The target is the COMPASS-like H3K4 histone methylase component WDR5A from green plants (Viridiplantae).

Target sequence: MAAPVADDASASPGYVLRSTLEGHRRAVSTVKFSPDGRLLASASADKLLRVWSSSDLTPVAELEGHGEGVSDLSFSPDGRLLASASDDRTVRIWDLAVGGGARLVKTLTGHTNYAFCVSFSPHGNVLASGSFDETVRVWEVRSGKCLRVLPAHSEPVTAVDFDREGDMIVSGSYDGLCRVWDSATGHCVKTLIDDESPPVSFAKFSPNGKFILAATLDSTLLESF

Starting nanobody sequence: QVQLVESGGGSVQPGGSLRLSCVVSGYTSSIESIGWFRQVPGKGLEWVSGIVRGIDYTYYADSVKGRFTISQDNAKNTVYLQMNSLKPEDTAMYYCAASEGKLLILGEIDYWGKGTQVTVSS

Predicted complex (target, then binder):
Amino acid sequence: MAAPVADDASASPGYVLRSTLEGHRRAVSTVKFSPDGRLLASASADKLLRVWSSSDLTPVAELEGHGEGVSDLSFSPDGRLLASASDDRTVRIWDLAVGGGARLVKTLTGHTNYAFCVSFSPHGNVLASGSFDETVRVWEVRSGKCLRVLPAHSEPVTAVDFDREGDMIVSGSYDGLCRVWDSATGHCVKTLIDDESPPVSFAKFSPNGKFILAATLDSTLLESF
Amino acid sequence: QVQLVESGGGSVQPGGSLRLSCVVSGYTSSIESIGWFRQVPGKGLEWVSGIVRGIDYTYYADSVKGRFTISQDNAKNTVYLQMNSLKPEDTAMYYCAASEGKLLILGEIDYWGKGTQVTVSS
């Protein structure tokens, strides 16, 4: 009468552990696949980003240069660039296409506290960063210039994302708000408020751009845009 | 090994005050944030307050803003929660929590204390 154990490796497993990637000496803040799935990148409090081949899980690059821990990363849409957000208050852009060793291309300065989250636009021409200084900044990738400083929130910005067309930016914050910004003008288009507003830890546009999925410390918020 | 030991719980009347302490021992240099969660029997954990240690940044749940204050004494490796104007709704087991990340997100807590009981009743 007893049913077989569903987690038996010889049964029909959904997922199995393939490998454990080691190398970071402190907490890993985030891990992401490149858009084509061929690379895996990680960021850590040890001040490093690491890049791995997703197929054989071998090291590809170690990105050294940040003066403090790294909280977030983002691949450009073509997978050639990596952006990183760090406690050293900078966002950095790295070129992965140069041989086996990635090369630092830009250091984006302007945030006055920890740079905490970062996202490339879907076109790759700009990126957005969120910071403990409570702002979102929009940067031109090619020049490294700060195009806009959005006075986005009254607490740390924990999430930024672009919609599919690159026209809108969503930001989330420990102030319990998600806000939507016109990328070109920097104007706030909408503020999303829950009845009880716990800190927002995650905010992202749906693939079709019609919804925002947000996570809080104790609930998930879904909002039509 | 990181350990968190809470103290300072007890029984008070509505409007009273308590100060909770959380003493952190072990390899504390990897801990980026410390704070408090609470749990009423039969309910889930509710975040109360947190502090980002490196910049002394404090943040609070709406239900406790203006009444509770979190602080740290790095020389004693201790975090405090001063609880004023206590209400019966504040009755719960209070847990100290620590994370190697900047912000206390329930699913990302690395270390938990055993808890200290706070009871507010007339």

All structures and binding outcomes here are computational predictions, and none has been measured.

The first variant makes the changes I55M and I105Y in the nanobody (numbered sequentially along the chain). Ile55 in CDR2 rests against the target's Tyr114 and Phe132, and Ile105 in CDR3 against its Ser201 and Leu217. Predicted binding is much weaker than for the starting design, which stays the running best. The variant cannot be placed reliably on the target. Longer or bulkier side chains may fit poorly, but either change could be responsible.

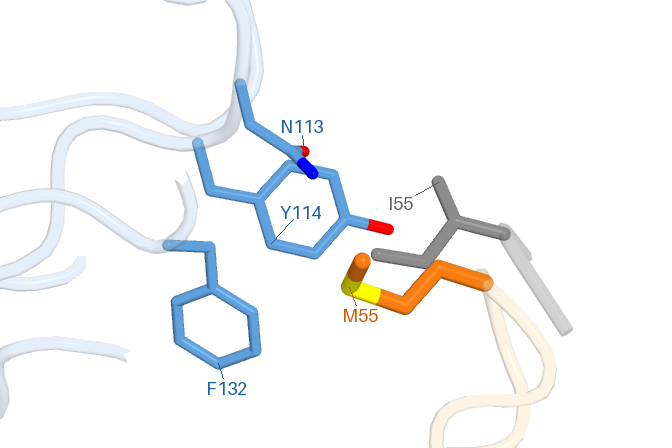
I55M beside the target's Asn113, Tyr114 and Phe132, with the old side chain gray, the new one orange and target residues blue. Throughout, dashed lines are the polar contacts of just the one model drawn; the text goes by what most predictions agree on, which may be fewer bonds.

Next, S29T is paired with L103V. Ser29 in CDR1 grazes the target's Arg26, while Leu103 in CDR3 lies against its Phe116 and Tyr174. Predicted affinity is lower. The new contacts are uncertain, though valine may be too short to reach both aromatic rings.

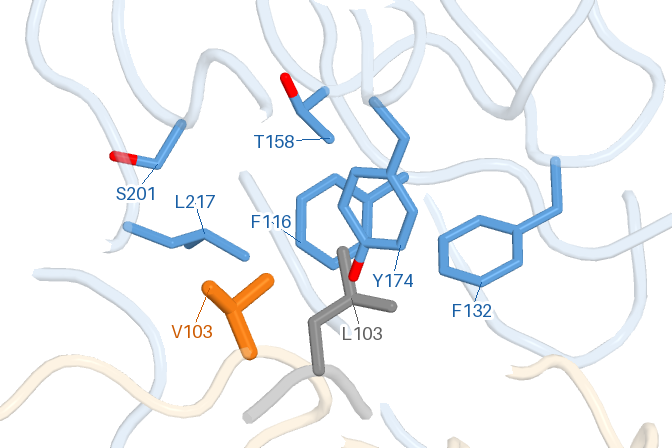
L103V with target residues including Phe116, Tyr174 and Leu217.

Another variant combines S30T, G54V, Y57F and K102Q. Ser30 and Gly54 lightly touch the target's Arg26 and Tyr114, respectively, and Tyr57 hydrogen-bonds to its Glu155 and leans on Pro156. Lys102 in CDR3 forms a salt bridge with target Asp87 while lying against Tyr114, Phe116 and Phe132. Predicted binding is greatly reduced, and no dependable complex emerges. Losing the lysine's charge is a plausible cause, although it is not isolated here.

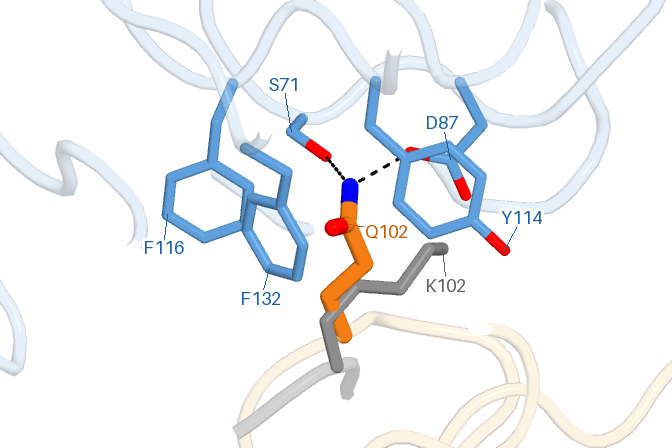
K102Q among the target's Ser71, Asp87, Tyr114, Phe116 and Phe132.

V52P and L103I alter the CDR2 valine that contacts target Phe132 and the leucine that meets target Phe116 and Tyr174. The result is much lower predicted affinity, with no trustworthy placement. Proline could distort CDR2, and isoleucine, which branches closer to the backbone, may not fill leucine's space.

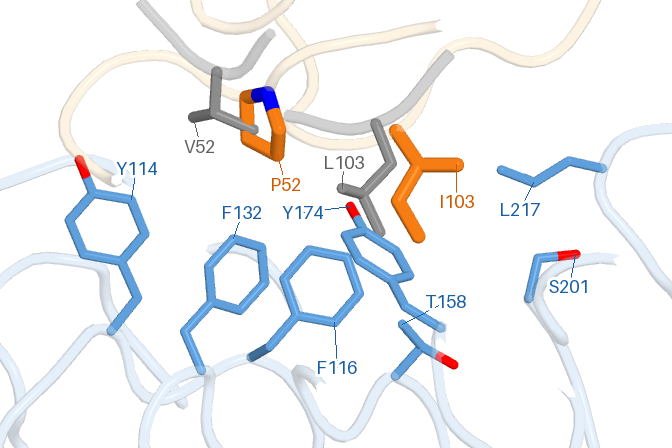
L103I and V52P with target residues including Phe116, Phe132 and Tyr174.

L103V then appears alone, shortening the side chain that lies against the target's Phe116 and Tyr174. Predicted binding is weaker, so this change is harmful even without S29T. The geometry is unresolved, but the position seems to need leucine's reach or shape as well as its hydrophobicity.

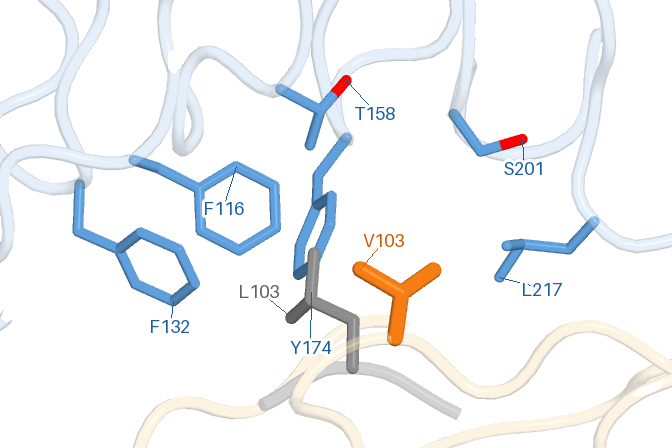
L103V near the target's Phe116, Thr158, Tyr174 and Ser201.

I55R, Y57H, K102S and I105F come together. On the target, Ile55 contacts Tyr114 and Phe132, Tyr57 meets Glu155 and Pro156, Lys102 pairs with Asp87, and Ile105 touches Ser201 and Leu217. Predicted binding is sharply reduced, and the binding mode is uncertain. Serine cannot keep the salt bridge, but any of these changes might contribute.

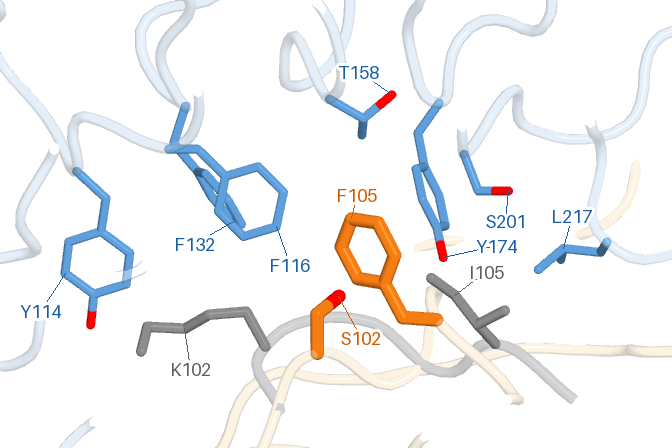
K102S and I105F, overlaid on the earlier design's pose, with target residues including Tyr114, Phe116, Ser201 and Leu217.

L106I changes a CDR3 leucine that only brushes the target's Leu217. Predicted binding is improved, and this variant becomes the running best. Ile106 makes similarly light contact, while the binder's Leu103 now also settles against Leu217. The different branching may help indirectly by adjusting how the loop sits.

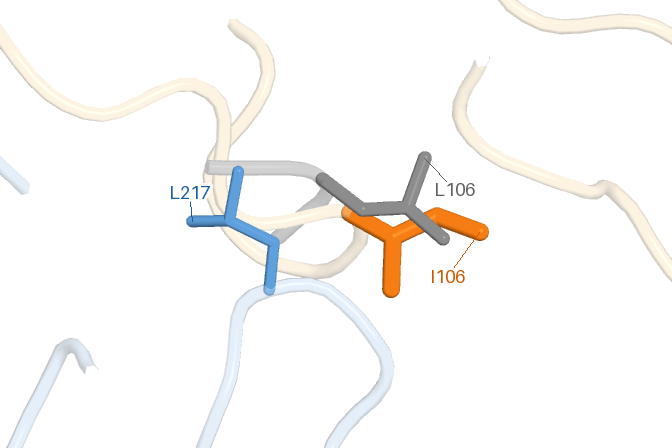
L106I beside the target's Leu217.

With Ile106 carried forward, the next variant adds S30D, G54Y, I55S and L103S. On the target, Ser30 skims Arg26, Gly54 skims Tyr114, and Ile55 rests on Tyr114 and Phe132. Leu103 nestles among the target's Phe116, Thr158, Tyr174, Ser201 and Leu217. Predicted affinity is far lower than for the running best. No reliable structure results, though replacing two hydrophobic side chains with serine probably sacrifices packing.

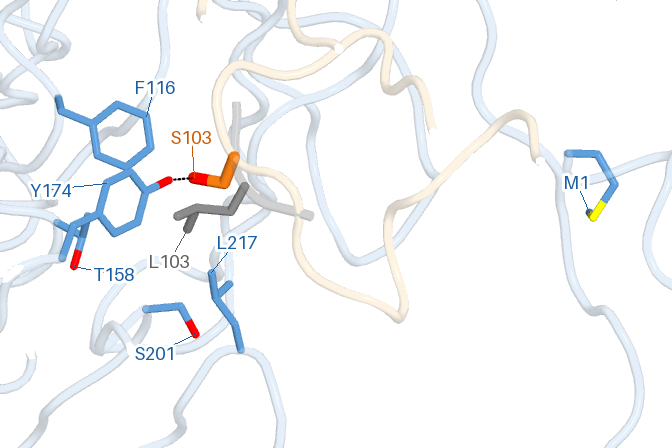
L103S with target residues including Phe116, Thr158, Tyr174, Ser201 and Leu217.

K102M and I105R both fall in CDR3. Lys102 has its salt bridge to target Asp87, its aromatic neighbors and a backbone hydrogen bond to target Tyr174, while Ile105 contacts target Ser201. Predicted binding is much weaker, and the new contacts cannot be assigned. Methionine keeps a long chain but lacks the charge, which may matter; arginine could also be hard to accommodate at position 105.

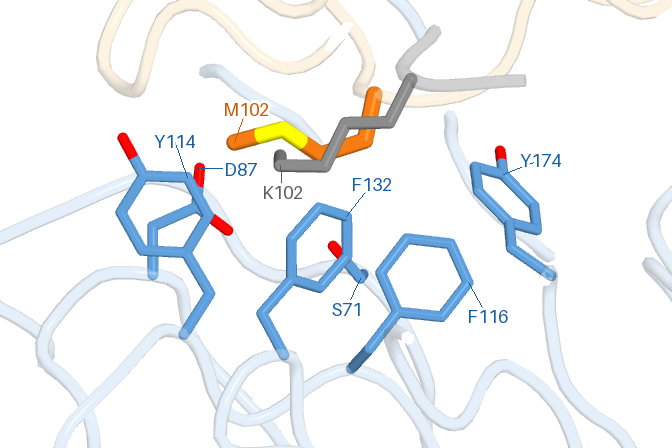
K102M with target residues including Asp87, Tyr114, Phe116 and Phe132.

Y27N and G54D replace a CDR1 tyrosine with no persistent target contact and the CDR2 glycine at the edge of target Tyr114. This pair reduces predicted binding. Asn27 stays unengaged and Asp54 still only grazes Tyr114, but the binder's Val52 loses its contact with target Phe132. That suggests a shift in CDR2, perhaps from replacing the flexible glycine.

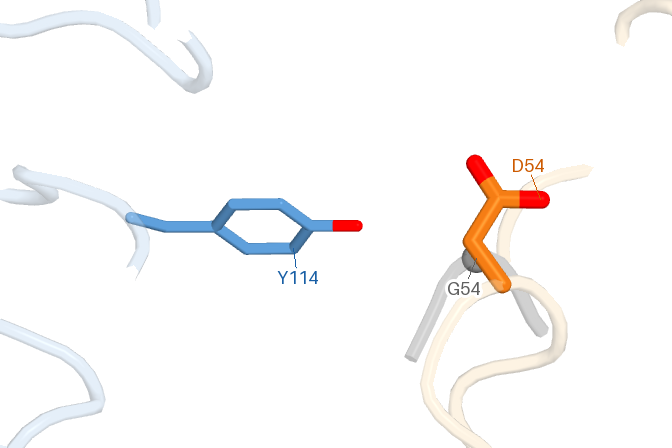
G54D beside the target's Tyr114.

L104Y puts an aromatic ring in place of a CDR3 leucine that, in the running best, lightly touches target Leu217. Predicted affinity is much lower. The variant has no well-defined placement, and so light a contact does not explain the loss. Tyrosine may be too bulky or rigid for this part of the loop.

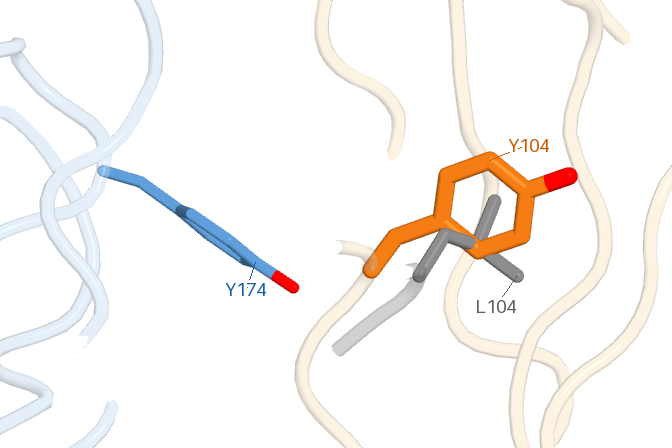
L104Y beside the target's Tyr174.

S30L, Y57F, G101N and L104M span all three CDRs. Ser30 and Leu104 have marginal contacts with target Arg26 and Leu217, respectively, and Gly101 has no steady partner. Tyr57 hydrogen-bonds to target Glu155 and rests on Pro156 and Tyr174. Predicted binding is stronger, and all four changes join the running best. Leu30 now lies against Arg26, Asn101 brushes target Ala27, Val28 and Ser29, and Met104 still skims Leu217. Phe57 keeps the ring contacts without the hydrogen bond, so the hydroxyl appears dispensable. The added contacts may explain the gain, but no single change can be credited.

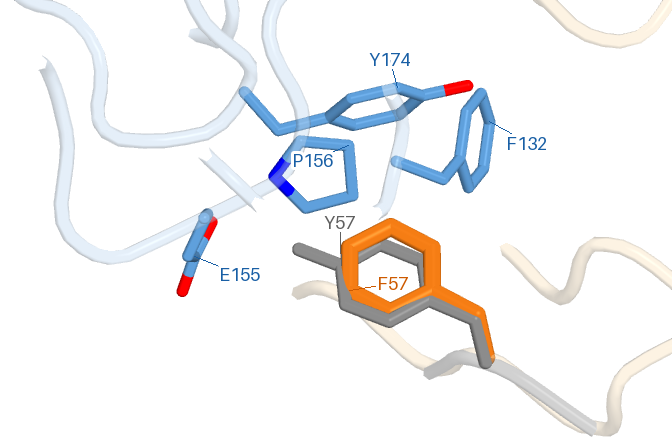
Y57F with the target's Phe132, Glu155, Pro156 and Tyr174.

L30Q and F57I revisit the leucine against target Arg26 and the ring against target Pro156 and Tyr174. Predicted binding is greatly reduced. Gln30 keeps contact with Arg26 and adds a backbone hydrogen bond to it, while the binder's Ser29 loses one. Ile57 meets target Phe132 and Pro156 but no longer Tyr174. Both tyrosine and phenylalanine reach that residue, so losing the ring is a plausible cause, though L30Q may share the blame.

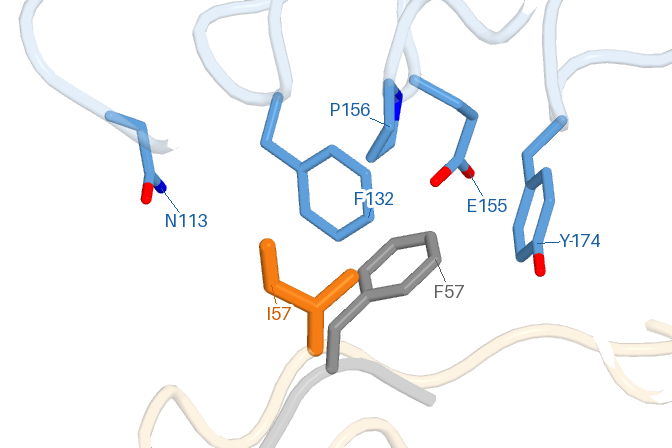
F57I with target residues including Phe132, Pro156 and Tyr174.

V52D places a carboxylate where the binder's valine contacts target Phe132. Predicted affinity is far lower. Asp52 instead touches and hydrogen-bonds to target Tyr174. The new bond probably cannot repay the lost hydrophobic contact and the cost of drawing a charge out of water.

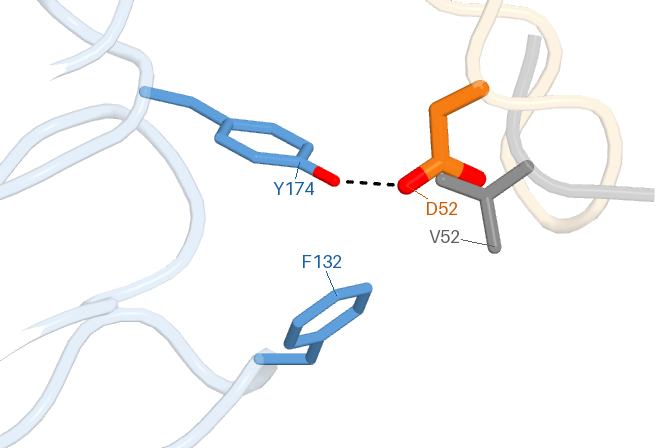
V52D with the target's Phe132 and Tyr174.

Y59E, E100I, K102S and I105M are made together. Tyr59 in CDR2 lies against the target's Tyr174, Pro199 and Leu217. In CDR3, Glu100 grazes target Ala27, Lys102 pairs with target Asp87, and Ile105 meets target Ser201. Predicted binding is much weaker, with no reliable arrangement of the complex. Losing the tyrosine's packing and the salt bridge could each be costly.

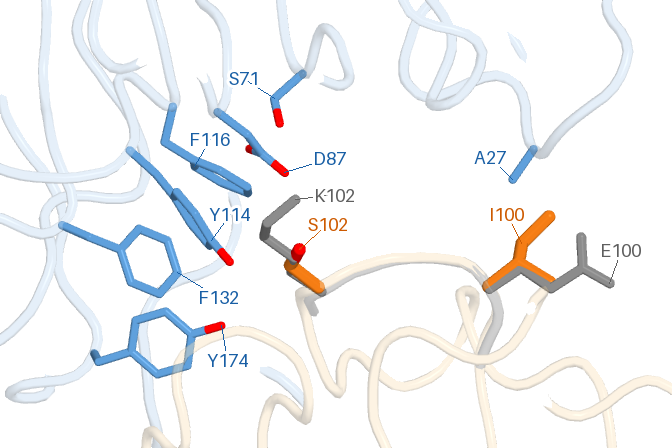
K102S and E100I, overlaid on the earlier design's pose, with target residues including Ala27, Asp87 and Phe116.

M104L and G107D restore leucine where Met104 skims target Leu217 and replace a CDR3 glycine that has no lasting target contact. Predicted affinity is higher, making this the running best. Leu104 keeps the light contact, Asp107 finds no steady partner, and the binder's Leu103 loses contact with target Thr158. These contacts do not explain the gain.

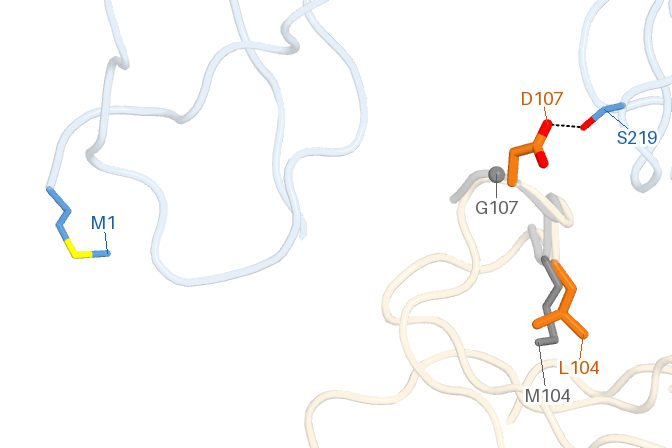
G107D and M104L with the target's Met1 and Ser219.

That variant is the best overall. It carries S30L, Y57F, G101N, L106I and G107D, its interface is modelled with confidence, and its predicted binding is much stronger than that of the starting design.

Final sequence: QVQLVESGGGSVQPGGSLRLSCVVSGYTSLIESIGWFRQVPGKGLEWVSGIVRGIDFTYYADSVKGRFTISQDNAKNTVYLQMNSLKPEDTAMYYCAASENKLLIIDEIDYWGKGTQVTVSS

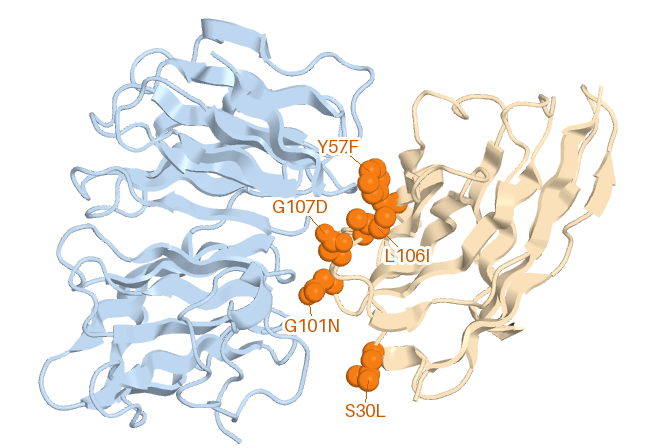
The final complex, with the target pale blue, the binder pale orange and side chains that differ from the start as orange spheres.

The predictions favor a binder that covers the target's aromatic patch of Tyr114, Phe116, Phe132 and Tyr174 and offers a positive charge to its Asp87. Lysine at binder position 102 serves both purposes, and every variant replacing it fares much worse, although always alongside other changes. Position 103 favors leucine, with even valine falling short. In CDR2, the preference is for a small hydrophobic residue at 52 and apparently an aromatic ring at 57, which needs no hydroxyl.

The binder's Ile55, Tyr59 and Ile105 also carry contacts and look worth keeping, though none is changed alone. Framework Trp47, against target Pro198, Pro199 and Leu217, and framework Asp62, hydrogen-bonded to the backbone of target Glu196, are untested.

Predicted gains come mostly from changes around this core. The clearest is isoleucine at 106, whose backbone hydrogen-bonds to that of target Leu217 in the final model; Leu30, Asn101 and Asp107 are favored only in combinations. The predictions argue against aspartate at 52, tyrosine at 104, a shorter side chain at 103, and replacing several core contacts at once.